The binder covered a largely hydrophobic stretch of β-strands and adjoining loops, fringed with arginines, on the 3-hydroxyacyl-[acyl-carrier-protein] dehydratase FabZ of Methylobacterium nodulans.

Target sequence: MEPDAMTETPTELGTADIMRVMELLPHRYPFLLVDRITAINGDDSCIGIKNVTINEPQFTGHFPAMPVFPGVLLVEGMAQTAGAICCAHKLQNNTKPSRVYLMTIDKVKFRKPVVPGDTVEYHMKKVSNRRFMWWFRGEAKVNGVLVAEAEIGAMLVTE

Starting 87-residue minibinder: SADAVLSFQLGYFVISREEFAVITERLLAITEKYGSENPDQVFKELIREREAEGYGDFARLLAQVLREMRPPNLLDAVEQLLSEVRQ

Predicted starting complex, target first:
Amino acid sequence: MEPDAMTETPTELGTADIMRVMELLPHRYPFLLVDRITAINGDDSCIGIKNVTINEPQFTGHFPAMPVFPGVLLVEGMAQTAGAICCAHKLQNNTKPSRVYLMTIDKVKFRKPVVPGDTVEYHMKKVSNRRFMWWFRGEAKVNGVLVAEAEIGAMLVTE
Amino acid sequence: SADAVLSFQLGYFVISREEFAVITERLLAITEKYGSENPDQVFKELIREREAEGYGDFARLLAQVLREMRPPNLLDAVEQLLSEVRQ
């Protein structure tokens, strides 16, 4: 069914399962830190999902008596999630694929520990973009509770 | 596959937005001095200047990114980049 040219339907929110995530990102185990992405609204917003499990290799060292998901890896997961939707958006709009260069990380706060058994949601929202810079605010949540936040700045190169 | 081609974290060095603005301001001044037609000289001077303050590797990254963008006029690109970093 084709939409009416005089009215546009609301944008359907996209999803990316693990196979699609692996197509969008070069990261792999043990440094692929997002399992799937939901609520994708173009390159503007999304929710990345990471299931934290005891089998992850960082827990052998962080920490042997008390496993805690490293806060800096939450920021990495946010960056991967934002990068994935930017790449997906460019491809869907027939724009040449972009290289994404992480340039800045600001306003980082780690509020509560994340542990094995937690499902982390990376709530990513584009703050702004222009020709060169793309700014994202990320919020990591577990069961709706804010556990970490950051602001990420990246440069995109379109070929 | 083509779908996975260009999601890189190529930045070896991540800095604050404030520091990025300072470095970009210096890049603008250097570009004004040496001219848009001399990108190699501009980037060489930026890298030399920033190395003394511990930002040499970031300056190399920024130069790499700008070269990959192949802006038709470097001065215009640097002016716009600075405005974006400040906003």

All structures and binding outcomes were computed, and none was checked by experiment.

At the start, binder Ile15 formed backbone hydrogen bonds with target Met103 and Ile105. The binder's fourth helix lay across target Tyr101, Met103 and Met155, and its fifth met the target segment from Arg130 to Met133. Each design was made from, and compared with, the best so far, termed the incumbent. All edits were to the binder, and residue numbers above 87 always denote the target.

The sequence containing I15V was predicted to bind more tightly and became the incumbent. Valine kept both backbone hydrogen bonds from this loop position to target Met103 and Ile105. Its β-branched shape suits an extended backbone, but so does that of isoleucine, and the unchanged contacts left the gain unexplained.

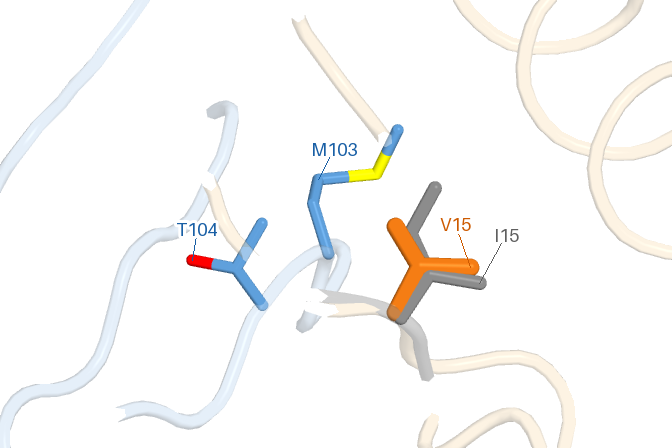
I15V beside target Met103 and Thr104, with the old side chain in gray, the new one in orange and target residues in blue. The close-ups each come from a single predicted structure, whose polar contacts are dashed; the text goes by what most predictions agree on, which may be fewer bonds.

When V5N/L61R was modeled, the stability of the complex was essentially unaffected, and the incumbent stayed. In the first helix, binder position 5 exchanged packing on target Cys87 for contact with target Glu23, including a hydrogen bond to its backbone. In the fourth, Arg61 kept the leucine's contact with Tyr101 but lost Met103, which binder Leu62 picked up. Gains and losses may have canceled.

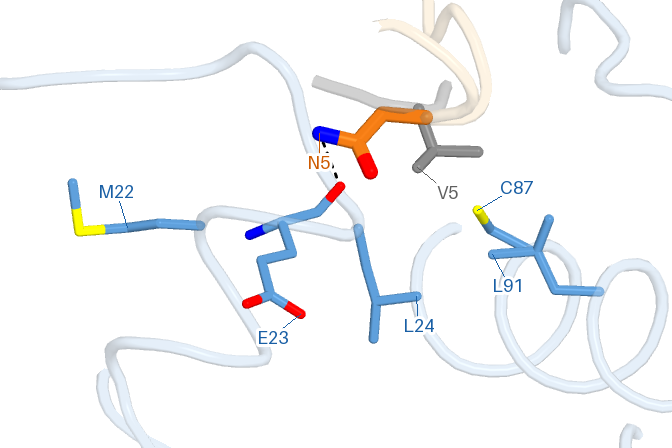
V5N with target Met22, Glu23, Leu24, Cys87 and Leu91.

In terms of predicted binding, S7T/F58L was a step backward. Binder Thr7, in the first helix, kept the serine's contacts and added a backbone hydrogen bond to Ser98. In the fourth helix, Leu58 only grazed Met103, against which phenylalanine had packed. Reduced coverage of that methionine was a plausible cause, although the edits were not separated.

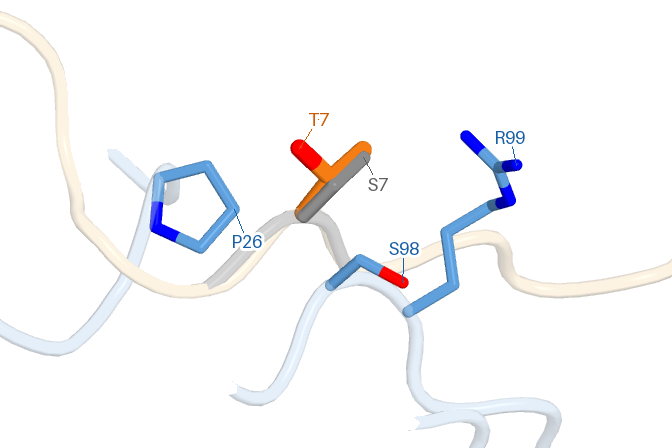
S7T with target Pro26, Ser98 and Arg99.

The S16A/M69F design was classed as neutral in predicted affinity and was set aside. Binder loop position 16 remained at the margin of the interface, while Phe69 in the fourth helix met Phe132, Met155 and Val157, as methionine had. This hydrophobic patch apparently accommodated a ring, though binder Val15 lost its hydrogen bond with Ile105.

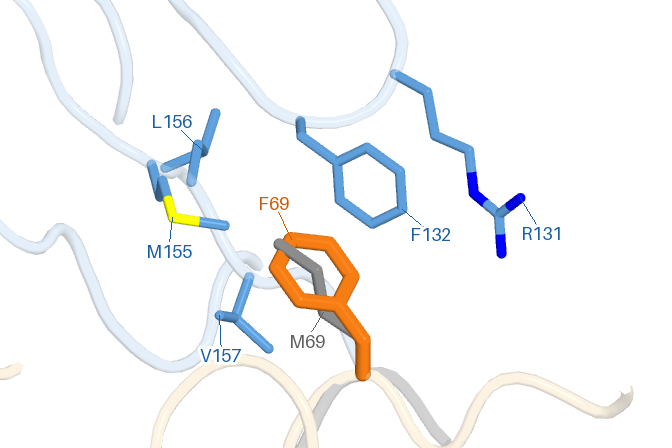
M69F near target Phe132, Met155 and Val157.

All told, the F8K/F13P variant was predicted to bind far more strongly, and both edits were carried forward. Binder Phe8, in the first helix, had rested on target Pro26 and His27, whereas lysine found no lasting partner. Loop position 13 went from brushing Met103 to brushing Leu102. The pose shifted, with binder Tyr12 gaining packing on Leu102 and binder Glu68 losing Val157. Proline may have stiffened the loop while lysine released the helix, but neither edit could be credited alone.

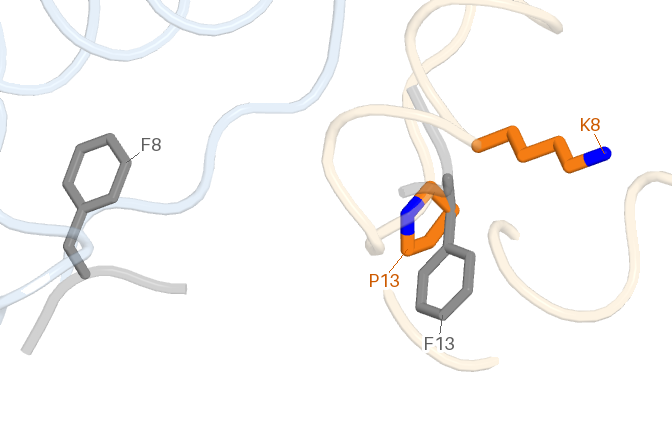
F8K/F13P, with the old binder laid onto the new pose.

The sequence containing V5E/L61Q bound with about the same computed tightness and was not kept. Binder position 5 now lacked steady target contact as either residue. Gln61 reduced the leucine's packing on Tyr101 and Met103 to glancing contact, suggesting again that this binder position did not require a hydrophobic side chain.

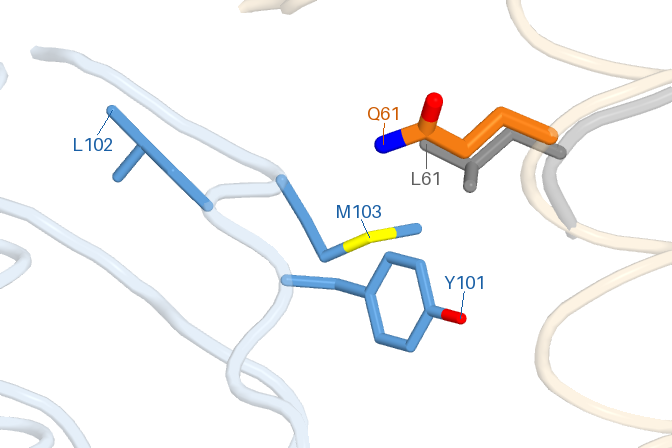
L61Q with target Tyr101, Leu102 and Met103.

When A2Q was modeled, the complex was about as stable as before, and the incumbent stood. Alanine at this end of the first helix had made no steady contact. The longer glutamine just reached target Val108, apparently too lightly to matter.

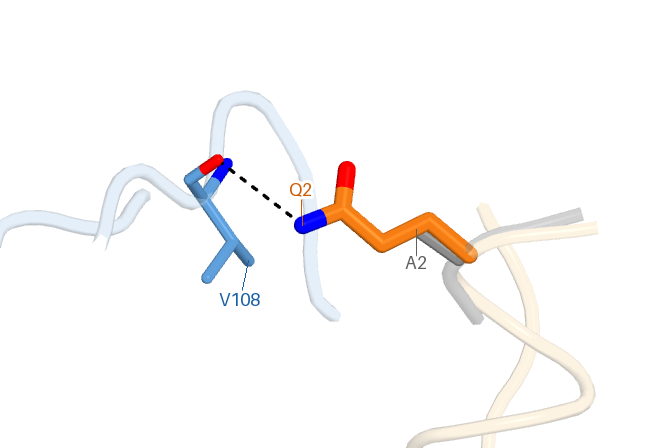
A2Q beside target Val108.

For predicted binding, P72K/Q80E was neither a gain nor a loss, and it was dropped. Binder loop position 72 stayed clear of the target. In the fifth helix, Glu80 retained contact with Phe132 and added a salt bridge to Arg131, while Ala77 lost its packing on Phe132. That loss, or the cost of desolvating the charges, may have offset the new pairing.

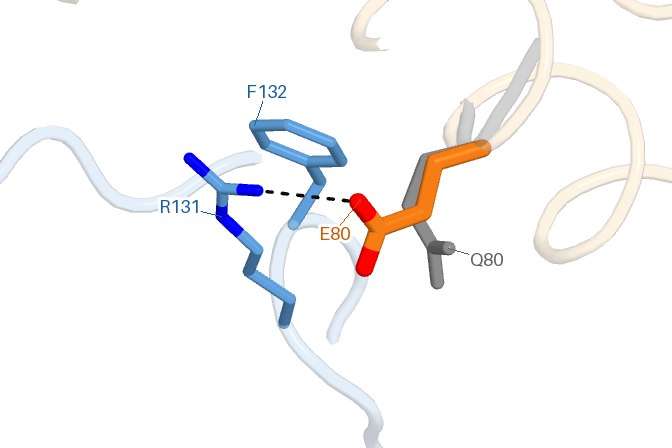
Q80E with target Arg131 and Phe132.

The prediction for K44E was affinity-neutral, leaving the incumbent in place. Neither side chain engaged the target from this site in the third helix, which probably explained the indifference to charge reversal.

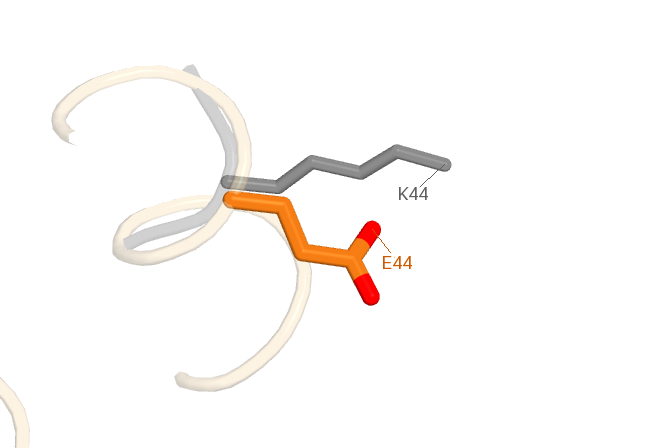
K44E, with no target residue close enough to be drawn.

Overall, the E84N variant was expected to bind more weakly. From the binder's fifth helix, Glu84 had hydrogen-bonded to the backbone of Arg131, Phe132 and Met133. Asparagine bonded to the Arg130 backbone instead, and both it and binder Ala77 lacked the earlier packing on Phe132. The shorter, neutral amide seemed a poor substitute for a carboxylate able to accept hydrogen bonds from successive backbone NH groups.

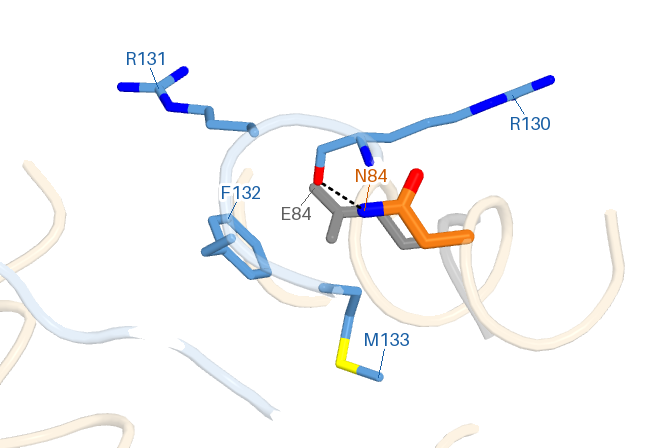
E84N with target Arg130, Arg131, Phe132 and Met133.

The sequence containing V15F/L61F was predicted to bind more loosely. Binder Phe15 preserved the backbone pairing with Met103 and Ile105, and Phe61 still lay against Tyr101 and Met103. The contacts did not explain the decline, though either ring might have been awkward to accommodate.

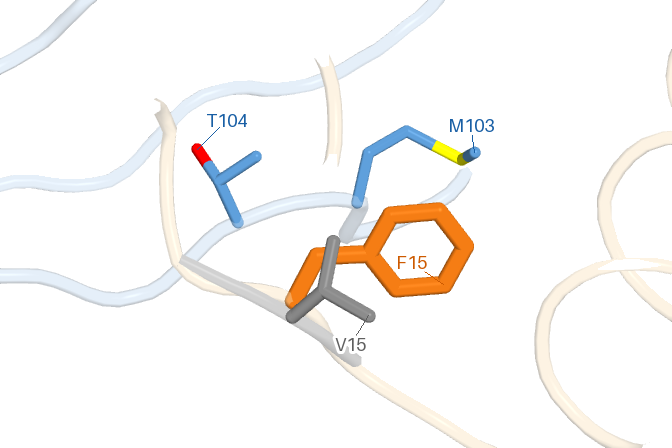
V15F beside target Met103 and Thr104.

When F58G was modeled, the complex was destabilized. Glycine abolished the ring's packing on target Met103, and a new contact there from binder Leu62 did not make up for it. Glycine may also have loosened the helix, but the earlier decline with Leu58 was consistent with a need for a large side chain here.

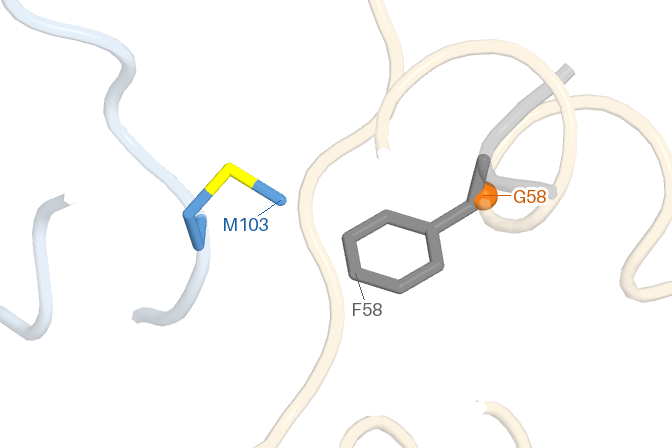
F58G beside target Met103.

In terms of predicted binding, A2Q/D3A improved on the incumbent and replaced it. Unlike the alanine before it, binder Gln2 packed against Val108 and hydrogen-bonded to its backbone, while position 3 continued to skim Ile105. Because A2Q alone had been neutral, removing the neighboring aspartate may have let the glutamine settle into place. D3A was not examined by itself.

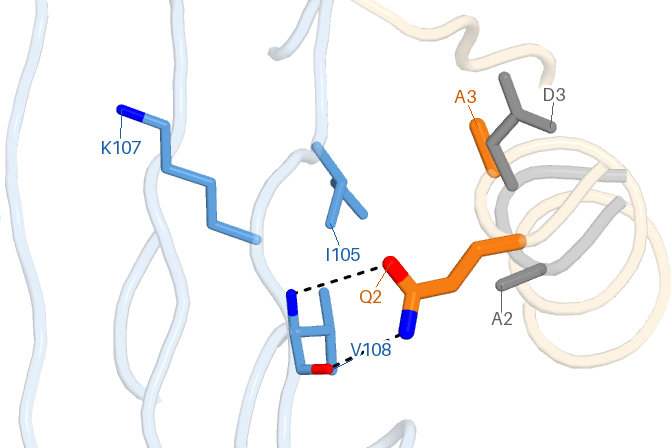
A2Q/D3A with target Ile105, Lys107 and Val108.

M69L was computed to be affinity-neutral and was not retained. Leucine kept the methionine's contacts with target Phe132 and Val157 but gave up Met155. Together with the phenylalanine variant, this suggested that several hydrophobic shapes could serve at binder position 69.

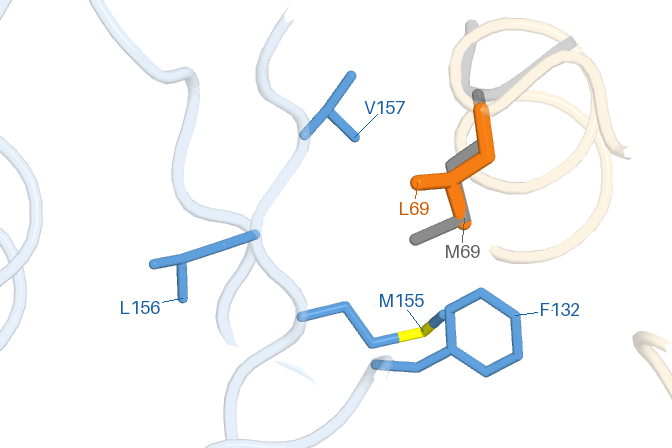
M69L with target Phe132, Met155, Leu156 and Val157.

On balance, the R17K/L81Y variant bound more weakly in the prediction. Binder Lys17, in the second helix, preserved the arginine's backbone hydrogen bond to Asp106 and its packing on Trp135. In the fifth helix, Tyr81 gained Arg130 and Trp135 but left Met155, which binder Leu62 now touched. Binder Ala77 and Gln80 lost Phe132, and Leu61 lost Tyr101. The bulkier tyrosine may have displaced its neighbors, although its effect was not isolated.

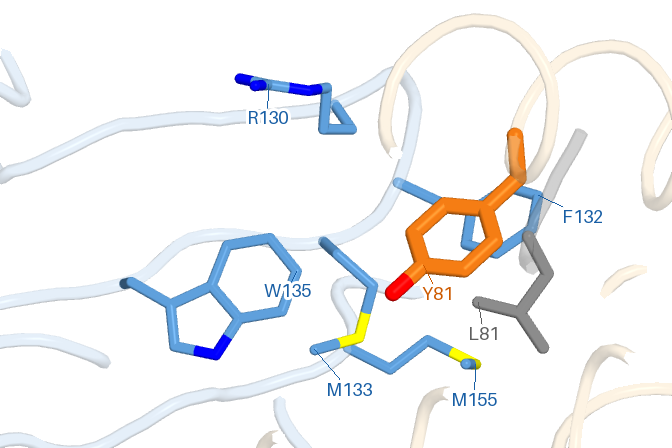
L81Y with target Arg130, Phe132, Met133, Trp135 and Met155.

The sequence containing Y12Q/P13K was expected to hold the target more loosely. Binder Tyr12 had packed against Leu102 and hydrogen-bonded to its backbone, and glutamine did neither. Lys13, like the proline, made only marginal contact. Loss of the aromatic anchor, a more flexible loop, or both could have been responsible.

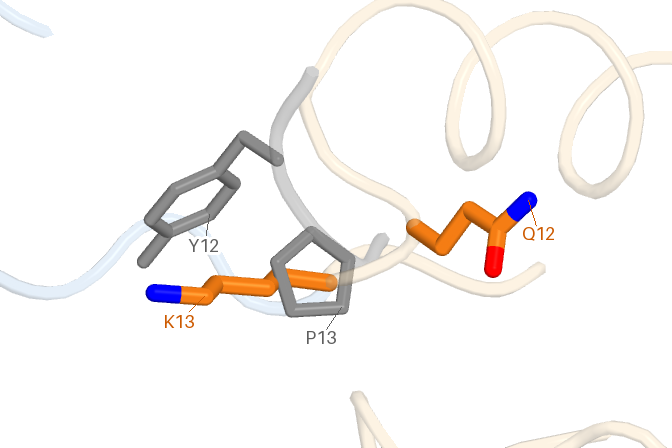
Y12Q/P13K, with the old binder superimposed on the new pose.

Modeling L62F/Q80S left the stability of the complex much the same, and the incumbent remained. In the binder's fourth helix, Phe62 added Met155 to the leucine's contact with Met103, while Leu61 lost Met103. Ser80 still met Phe132. Packing appeared to have been redistributed with little net benefit.

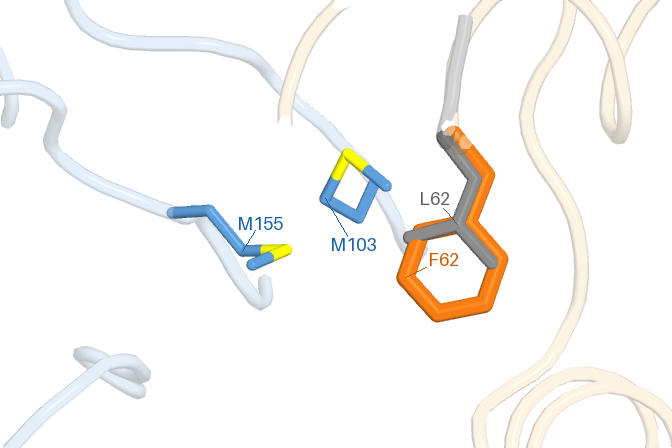
L62F with target Met103 and Met155.

In predicted binding, A63V/L75E neither advanced on the incumbent nor fell behind it, and it was not adopted. These positions, in the fourth and fifth helices, had no persistent target contact before or after. Binder Met69 lost its packing on Met155, a contact that M69L had already suggested was dispensable.

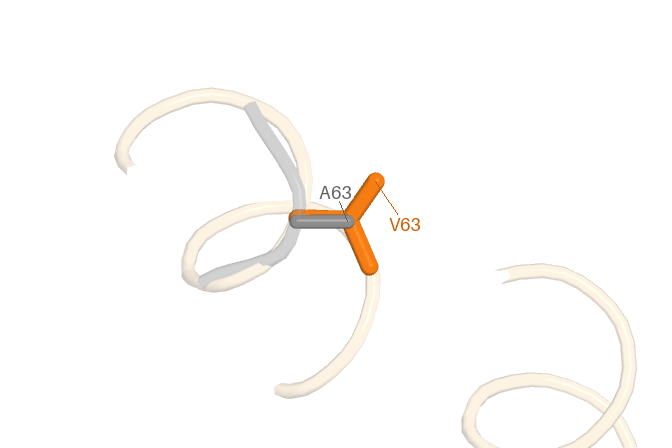
A63V, with no target residue near enough to be shown.

The best design overall carried A2Q/D3A/F8K/F13P/I15V. It was predicted to bind far better than the start, with a confidently modeled interface.

Final sequence: SQAAVLSKQLGYPVVSREEFAVITERLLAITEKYGSENPDQVFKELIREREAEGYGDFARLLAQVLREMRPPNLLDAVEQLLSEVRQ

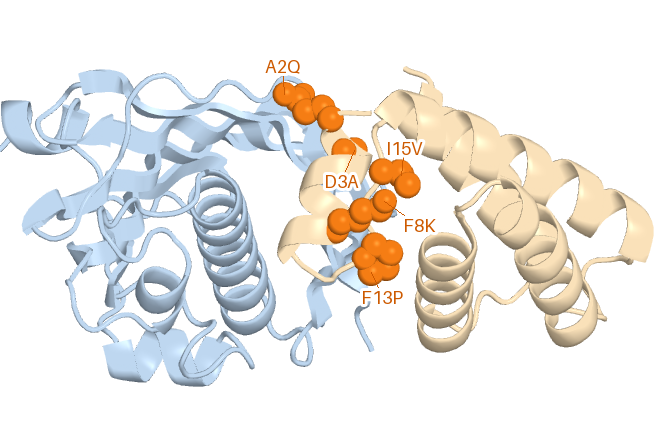
The whole final complex, with the target in pale blue, the binder in pale orange and side chains that differ from the start as orange spheres.

The predictions favored a binder whose loop paired its backbone with target Met103 and Ile105, with a compact valine at position 15, hydrophobic Val14 beside it, and Tyr12 on Leu102 in company with Pro13. In the preferred pose, the first helix carried Lys8 and Ala3 and placed Gln2 on Val108. Binder Leu6 lay against target Val72, Ile105, Val108 and Phe110, and binder Leu10 against target Val72 and Glu76.

Elsewhere, the models favored an aromatic ring at binder position 58 over Met103, leucine at 81 against Phe132, Met133 and Met155, and glutamate at 84 to engage the backbone from Arg131 to Met133. Packing by binder Phe20 and Val65 and the salt bridge from Glu68 to Arg99 also featured, but these residues were never varied. Positions 62 and 69 accepted other hydrophobic residues, and 61 and 80 accepted different polar ones, while designs altering charge only at remote sites or adding a peripheral salt bridge gained nothing. The predictions argued against shrinking position 58 or replacing Glu84 with a shorter amide and, less certainly because the edits were paired, against removing Tyr12 and Pro13 or placing aromatic bulk at 15, 61 or 81.